Side-chain chemistry at an antibody interface with the protease Prp

A surface that mixes exposed hydrocarbon with charges of both signs poses a chemical problem: a binder must cover the nonpolar patches without stranding the polar groups between them. Such a site spans the helices, strands and loops of the ribosomal processing cysteine protease Prp from Mycoplasmatota, approached here with an antibody Fv. Every structure and binding effect described below is a computed prediction, not a measurement.

Target sequence: MTKATFDYQIPESIRFEIVGHAHFAKKGQDIVCSAISTAVFTTLNLLDNILEKEQYQLNSDEQKGIIQYAIKEPHEIVIKIVDNLYRILAMIAEDYPNNLKLTKKIAQN

Starting Fv: VH: EVQLLESGPGLVKPSQTLSLTCTVSGGSISFSLFSWSWIRQHPGKGLEWIGYISAFGYENYNPSLKSRVAMSVDTSKNQFSLTLSSVTAADTAVYYCARSFFFIGIAGIWGQGTLVTVSS VL: DIQMTQSPSSLSASVGDRVTIACRASQSIFDYLNWYQQKPGKAPKLLIYAADDLQSGVPSRFSGSGSGTDFTLTISSVRPEDFATYFCQQGFVSPPTFGQGTKVDIK

Predicted complex (target, then binder):
């Protein structure tokens, strides 16, 4: 199971994390992992073209299947791009609820 | 602690313009992850989203009200405002301001509400 | 606009009862569903966002479930302070729209 967490708890920052191995259990699960990876890579490539190096941090561990991304002072288009990733993952999770779990955390008062 | 407070006249005559201001305390109106919404509740009825203004100045209004509504932000006063023109009795409601997370999504913080009555 | 329909419109419960409120969207909103509590004379208060995520400070007896078009708010053991009106709201498509509300009264 892949776990995706989108953390908006800090008012001027976005963090998201994708955790899970490209673990093979069934053919259908391989397809779902590929769909998730494509959505994430598309998003990371867009963000790399838009953000200055000082605005973001990317940590990845291919062996553990971890991607962690943090953005400071996001502009509106960046916020929309990250929410678009969430929307795509939500579509995948609706069809494959056993393969993907989504969590969104918002700023508290 | 972030708090929102609505202010404005409680009585407005038909055909006039309703004007409300929301004052934000304990936090900045300029934070990029928030949008600033107006939501109203008619007597004995449900809630209706009027619109929002983003930290970047983008406006999004309910299509049912779009022709009559305008919103603005005053960053120097940490306030955002609503105007609704050509009011009728159908605009009588409790008006809430809210801090929404994202543009149209989650209204995490609400003001206390102010009743506006449209009457002769 | 996406129409949000709640059921029931009202219910009566005794303290300690399990209460379940349903919300249906006219089209898929995935998990973009929020729940609010409103007590008489007060502003709505966010309880749950993203269908099943509990807002900070909300008691764990509240839970949300569902995705797509069908959603449920559950109070596992209702307390006196839970007698209120509950609203669901979609945040997927502008304009955001609310259900008509479910009033929970003491039996």
């Amino acid at each position: 199971m892949t776990k995706a967490t989108f953390d908006y708890q800090i008012p001027e920052s976005i963090r998201f994390e994708i955790v899970g191995h490209a673990h093979f259990a069934k053919k259908g699960q391989d397809i779902v992992c590929s769909a998730i990876s494509t959505a994430v890579f598309t998003t990371l490539n867009l963000l790399d073209n838009i953000l200055e190096k000082e605005q973001y941090q990317l940590n990845s561990d291919e062996q553990k299947g971890i991607i962690q991304y943090a953005i400071k002072e996001p502009h509106e288009i960046v916020i929309k791009i990250v929410d678009n990733l969430y929307r795509i993952l939500a579509m995948i999770a609706e069809d494959y609820p056993n393969n993907l779990k989504l969590t969104k955390k918002i700023a508290q008062n | 602690e972030v708090q929102l407070l609505e202010s404005g006249p409680g009585l407005v005559k038909p055909s006039q313009t309703l004007s409300l201001t929301c004052t934000v305390s304990g936090g900045s109106i300029s934070f990029s992850l928030f949008s600033w919404s107006w939501i109203r509740q008619h007597p004995g009825k449900g809630l209706e989203w009027i619109g929002y203004i983003s930290a970047f100045g983008y406006e999004n209004y309910n299509p049912s009200l779009k022709s009559r509504v305008a919103m603005s932000v005053d960053t120097s006063k940490n306030q955002f405002s609503l105007t609704l023109s050509s009011v009728t009795a159908a605009d009588t409601a409790v008006y809430y301001c809210a801090r929404s997370f994202f543009f149209i999504g989650i209204a995490g913080i609400w003001g206390q509400g102010t009743l506006v009555t449209v009457s002769s | 606009d996406i129409q949000m329909t709640q059921s029931p419109s009202s219910l009566s419960a005794s303290v300690g009862d399990r209460v379940t409120i349903a919300c249906r969207a006219s089209q898929s909103i995935f998990d973009y569903l929020n729940w609010y509590q409103q007590k008489p004379g007060k502003a709505p208060k966010l309880l749950i966002y993203a269908a099943d995520d509990l807002q900070s400070g909300v008691p764990s007896r509240f839970s949300g479930s569902g995705s797509g078009t069908d959603f449920t708010l559950t109070i596992s053991s209702v307390r006196p302070e839970d007698f209120a009106t509950y609203f669901c709201q979609q945040g997927f498509v502008s304009p955001p729209t609310f259900g008509q509300g479910t009033k929970v009264d003491i039996k």

Numbering runs sequentially along each chain, without an antibody scheme. Each mutant is built on, and compared with, the running best, initially the starting Fv.

The first mutant combines heavy-chain S32→D with light-chain Y32→S and D53→L, and is predicted to weaken binding greatly. The original residues hydrogen-bond to the target: the serine to E12 and the P74 backbone, the tyrosine to D83, and the aspartate to the K104 backbone. An acid beside E12 could be repelled, but the mutant has no reliable modelled pose, so the cause remains open.

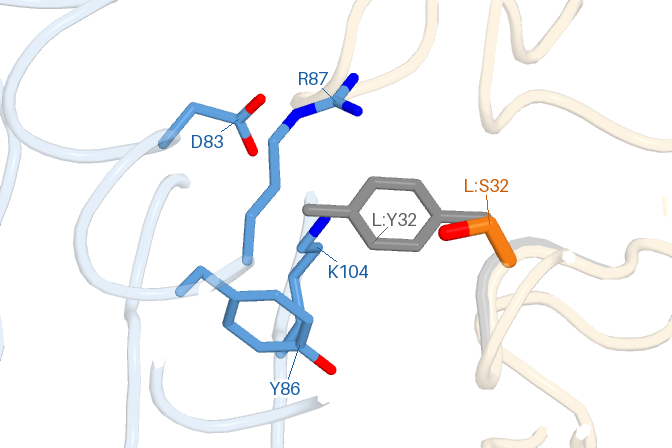
Light-chain Y32→S, overlaid on the earlier pose near target D83, Y86, R87 and K104, with the old side chain gray, the new one orange and target residues blue. In every panel, a dashed line is a polar contact in that particular model; some don't hold up in repeat predictions, and the text doesn't count them.

Heavy-chain R99→F with light-chain Y32→M, D53→G and F92→L is predicted to be strongly deleterious. The light-chain aromatics being replaced lie against target Y86 and R87, whereas the heavy-chain arginine only grazes A107 and Q108. No trustworthy pose emerges, and the replacements cannot be judged separately.

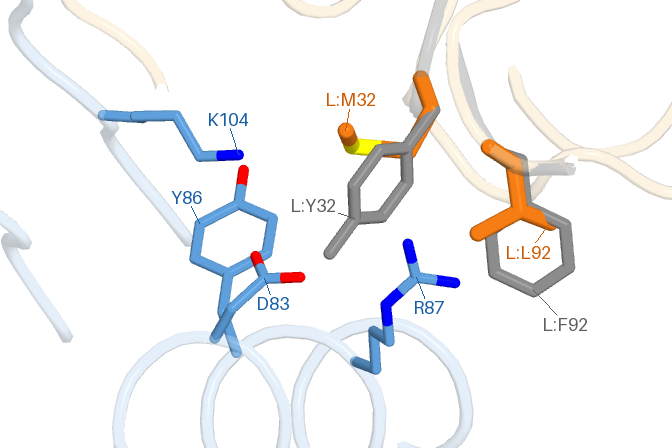
Light-chain Y32→M and F92→L, overlaid on the earlier pose beside target D83, Y86, R87 and K104.

Heavy-chain F103→L alone is predicted to be neutral. In CDR-H3, leucine rests against target E76 and K80 as phenylalanine does, suggesting that their hydrocarbon stems need no aromatic partner. The starting Fv remains the running best.

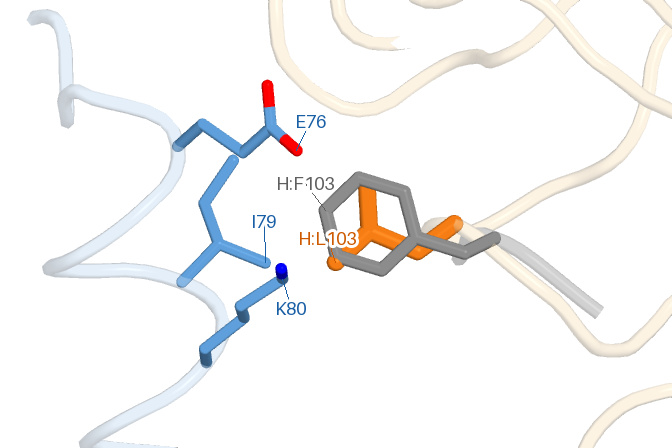
Heavy-chain F103→L with target E76, I79 and K80.

Heavy-chain Y58→T is predicted to strengthen binding. The CDR-H2 tyrosine merely lies against target E76, while threonine hydrogen-bonds to it, so a short hydroxyl side chain seems better placed for this carboxylate. Heavy-chain L33 also gains a backbone hydrogen bond with target P11, and heavy-chain F101 reaches target A107. This mutant becomes the running best.

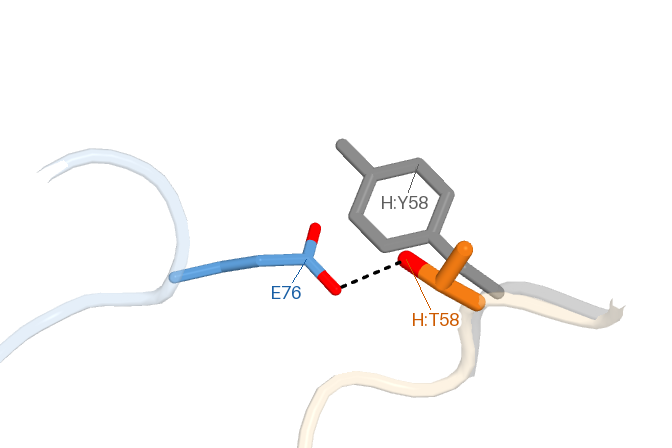
Heavy-chain Y58→T beside target E76.

Together, heavy-chain F101→Y and light-chain S28→E, Y49→F and F92→L are expected to hurt badly. The pose shifts, and none of the new residues holds a stable contact. Lost interactions include packing on target I106, A107 and R87 and the light-chain Y49 hydrogen bond to the target K104 backbone. Removing that tyrosine's hydroxyl may contribute, although the shift obscures individual effects.

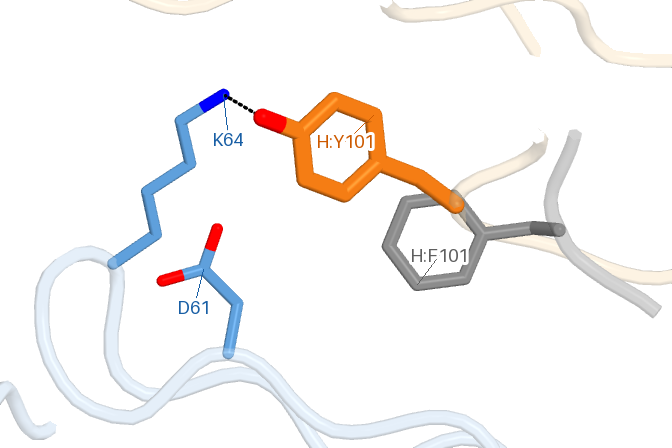
Heavy-chain F101→Y near target D61 and K64, with the earlier binder overlaid on the new pose.

Combining heavy-chain S54→N and F103→L with light-chain D53→E is predicted to improve binding. Asparagine hydrogen-bonds to target E76, which serine only brushes, and leucine trades contact with E76 for D83 while retaining I79 and K80. The longer light-chain acid reaches target K105 to form a salt bridge, and light-chain Y49 gains packing on K105 and a hydrogen bond to the target I106 backbone. Given the leucine's earlier neutral result, the polar replacements are the likelier contributors. All three pass into the running best.

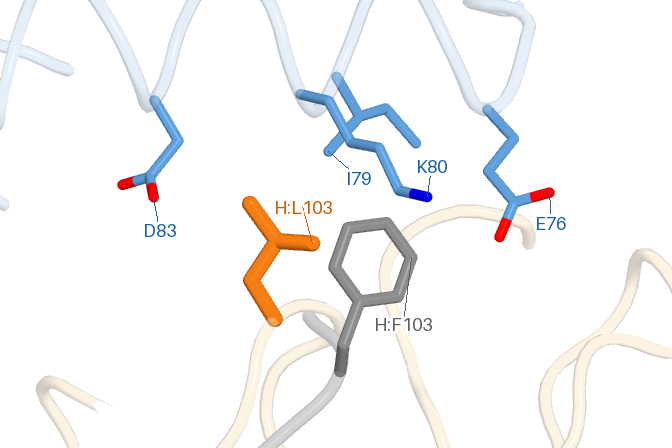
Heavy-chain F103→L among target E76, I79, K80 and D83.

For heavy-chain F101→V with light-chain Q55→N and S56→T, the predicted effect is neutral. Valine keeps contact with target I106 but misses Y8, asparagine gives up a marginal contact, and threonine still hydrogen-bonds to target Q108. A smaller hydrophobe thus appears tolerable in this part of CDR-H3. The running best is unchanged.

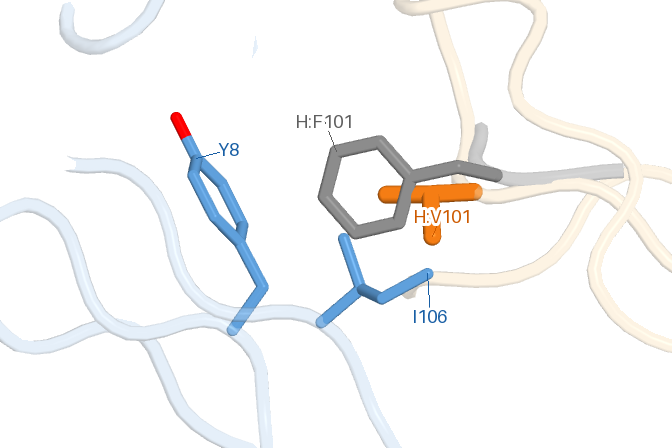
Heavy-chain F101→V with target Y8 and I106.

A mutant carrying heavy-chain F56→N, L103→Y and I109→T with light-chain F30→R is predicted to bind far more weakly. Each replacement puts a polar group on a nonpolar side chain's site, including those against target I79, A90 and M91. Lost hydrophobic cover is a plausible cause, though no dependable pose is available to check it.

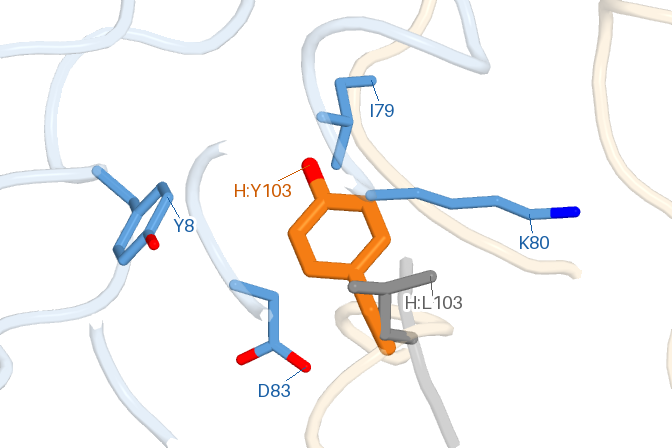
Heavy-chain L103→Y, overlaid on the earlier pose near target Y8, I79, K80 and D83.

Heavy-chain S32→R with light-chain F30→I, Y32→E and F92→Y is predicted to be beneficial. Where serine makes only glancing contacts, arginine forms a salt bridge and a backbone hydrogen bond with target E12 and lies along E73 and P74. Isoleucine still covers target A90 and M91, exchanging E94 for R87, and the new tyrosine preserves the phenylalanine's interactions with R87. Glutamate abandons the old hydrogen bond to target D83 and packing on Y86 and R87, pairing with K104 despite the nearby negative charge of D83. Charge complementarity may explain the gain, but no replacement is isolated. The whole set enters the running best.

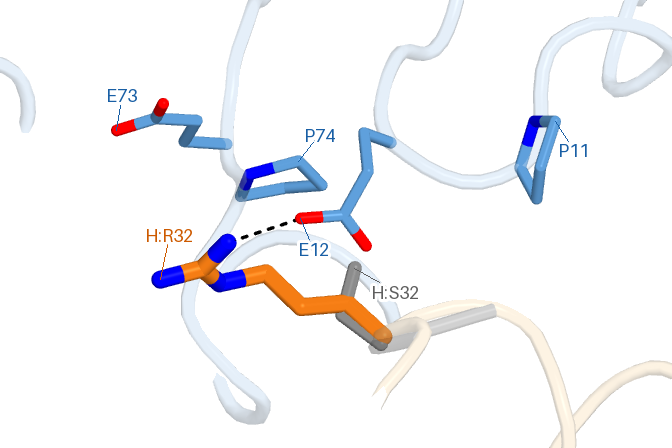
Heavy-chain S32→R with target P11, E12, E73 and P74.

Heavy-chain I106→A with light-chain Y49→R, D52→Y and Y92→F is predicted to impair binding severely. Alanine loses the isoleucine's contact with target I106, and arginine loses the tyrosine's packing on K105 and hydrogen bond to the I106 backbone. The new tyrosine scarcely reaches target L102, while phenylalanine retains R87 and adds M91. The changes around the target's K104–I106 strand look the likeliest cause, and CDR-H1 also loosens from target P11.

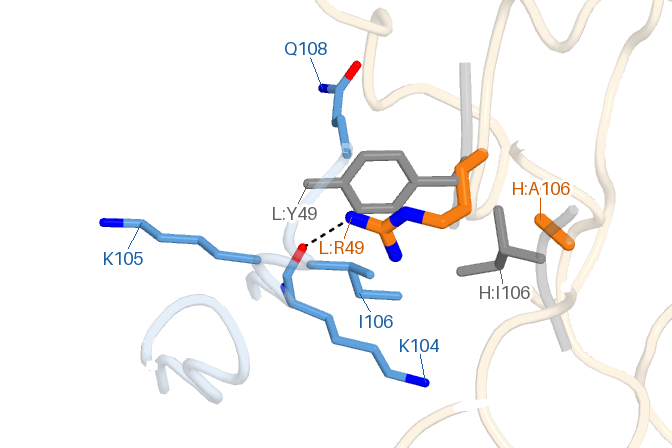
Light-chain Y49→R and heavy-chain I106→A beside target K104, K105, I106 and Q108.

Heavy-chain R32→Y, F34→Y and F56→Y with light-chain G91→I are expected to hurt. The salt bridge to target E12 disappears, heavy-chain Y34 loses target P11, and heavy-chain Y56 gains a hydrogen bond to the target P74 backbone but leaves I79. Heavy-chain L33 also slips from target Y8 and P11. New light-chain interactions with target R87, including a backbone hydrogen bond from the isoleucine, apparently fail to compensate.

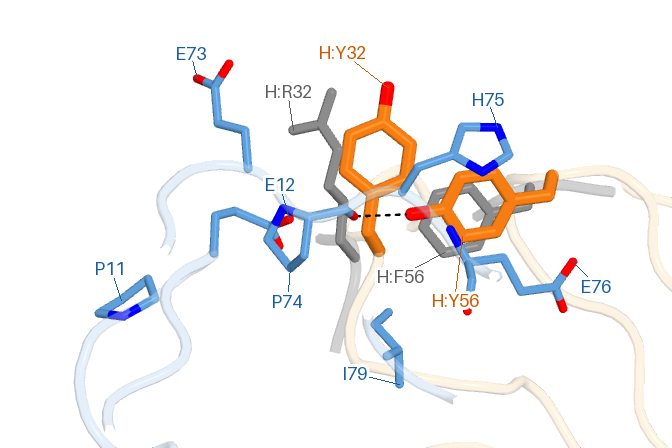
Heavy-chain R32→Y and F56→Y with target P11, E12, E73, P74, H75, E76 and I79.

On its own, heavy-chain F31→E is predicted to leave binding essentially unchanged. The ring's packing on target P11 and E12 dwindles to a light touch, so this CDR-H1 position seems to contribute little. The acid may be tolerated because it hardly engages E12. It is not carried forward.

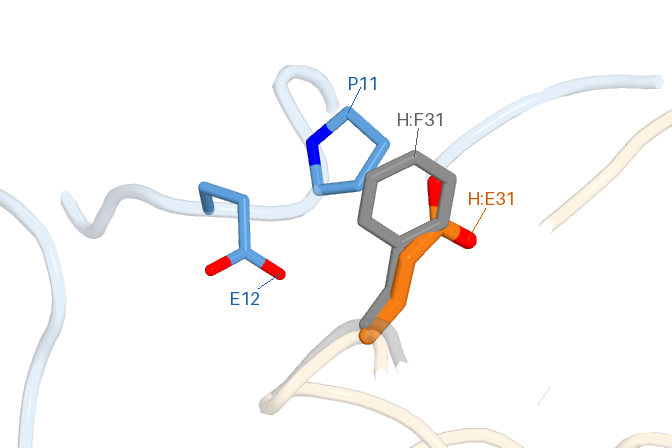
Heavy-chain F31→E near target P11 and E12.

Pairing heavy-chain F31→E and F102→L with light-chain D31→N and Q55→L is also predicted to be neutral. Glutamate again makes little contact, the heavy-chain leucine still covers target Y8 and I79, and asparagine preserves the hydrogen bond to target Y86. The light-chain leucine exchanges a hydrogen bond to target Q108 for packing on I106 and Q108. Similar chemistry at the conserved contacts probably explains the tolerance, and the running best stands.

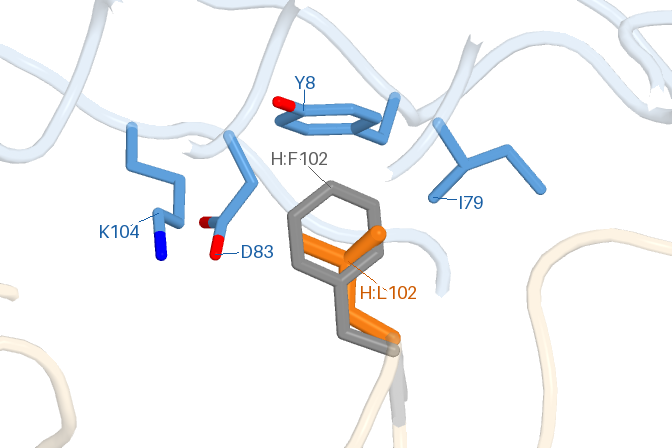
Heavy-chain F102→L with target Y8, I79, D83 and K104.

Heavy-chain F31→E, F101→L and G105→M together are expected neither to help nor to hurt. Glutamate retains only target P11, leucine takes over the ring's contacts with target Y8 and I106, and methionine, like glycine, finds no lasting partner. Aliphatic cover again seems sufficient, and none of these replacements is kept.

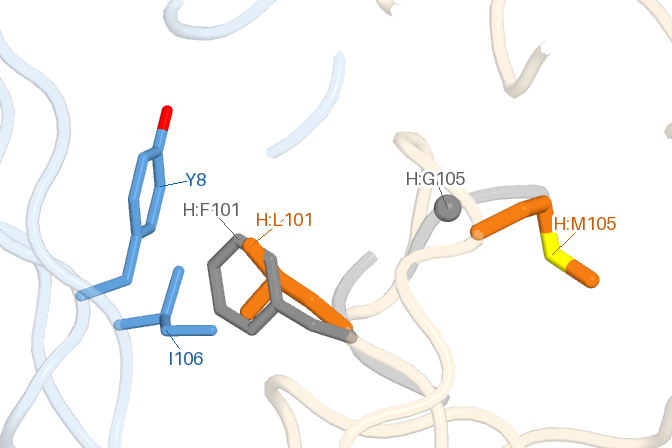
Heavy-chain F101→L and G105→M near target Y8 and I106.

Shortening light-chain E32→D is predicted to be neutral and is not adopted. Aspartate only grazes target R87, losing both the salt bridge to K104 and the close approach to D83. The attraction and repulsion may roughly cancel, which cautions against crediting that salt bridge with the earlier gain.

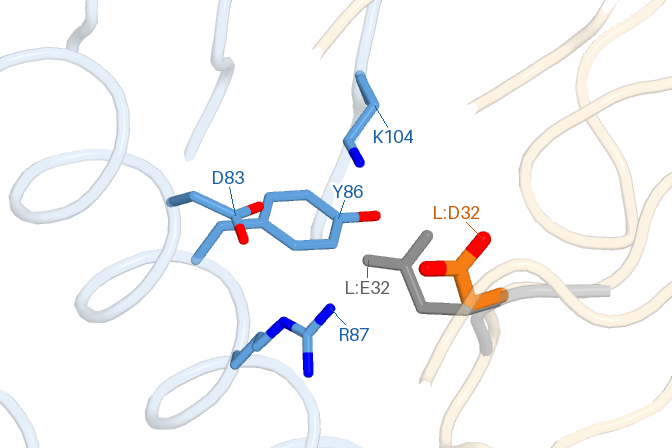
Light-chain E32→D among target D83, Y86, R87 and K104.

Light-chain Y49→R alone is predicted to weaken binding sharply. At this framework position, arginine keeps the hydrogen bond to the target K104 backbone and packing on I106, but loses the I106 backbone bond and contact with K105. Heavy-chain F34 also leaves target P11 and A107. A flexible cation beside two target lysines is probably a poor substitute for a flat, neutral ring, and this replacement could by itself account for the earlier loss in the combination containing it.

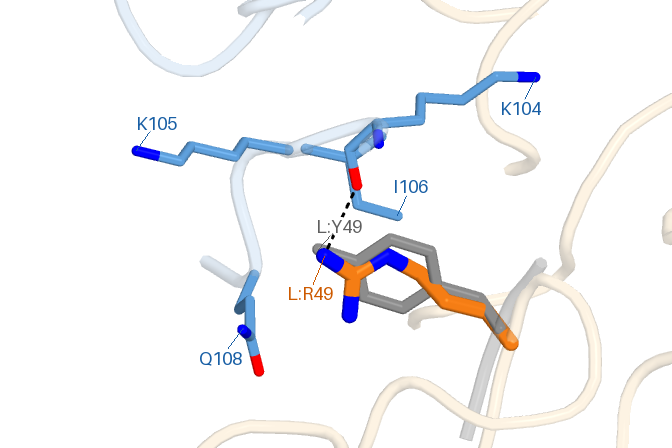
Light-chain Y49→R beside target K104, K105, I106 and Q108.

The overall best design carries heavy-chain S32→R, S54→N, Y58→T and F103→L with light-chain F30→I, Y32→E, D53→E and F92→Y. It has a confidently modelled interface and is predicted to bind far more tightly than the starting Fv.

Final Fv: VH: EVQLLESGPGLVKPSQTLSLTCTVSGGSISFRLFSWSWIRQHPGKGLEWIGYINAFGTENYNPSLKSRVAMSVDTSKNQFSLTLSSVTAADTAVYYCARSFFLIGIAGIWGQGTLVTVSS VL: DIQMTQSPSSLSASVGDRVTIACRASQSIIDELNWYQQKPGKAPKLLIYAADELQSGVPSRFSGSGSGTDFTLTISSVRPEDFATYFCQQGYVSPPTFGQGTKVDIK

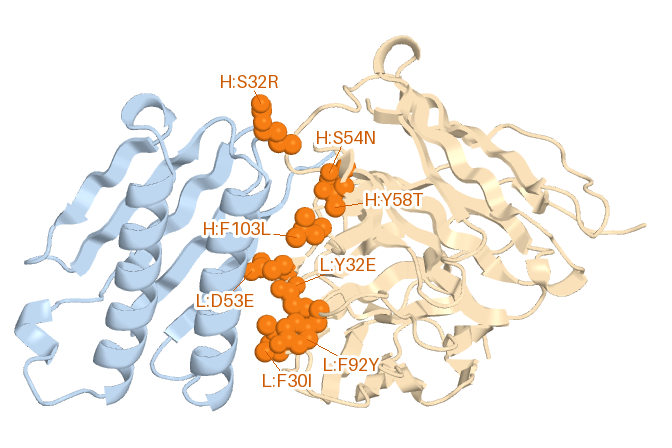
The whole final complex, with the target pale blue, the binder pale orange and side chains that differ from the start as orange spheres.

The predictions favor nonpolar cover bordered by well-placed polar partners. Target Y8, P11, I79 and I106 take hydrophobes at heavy-chain positions 33, 34, 56, 101, 102 and 106, with leucine tolerated at 101, 102 and 103, while light-chain position 30 covers target A90 and M91. Target E76 favors short hydrogen-bond donors, most clearly heavy-chain T58 and probably N54, and target E12 appears to suit heavy-chain R32. Along the target's K104–I106 strand, light-chain Y49 has the clearest support, with light-chain E53 beside it. The clearest thing to avoid is arginine at light-chain position 49. On the weaker evidence of combined replacements, the predictions also disfavor an acid at heavy-chain position 32 and making several hydrophobic contacts polar at once.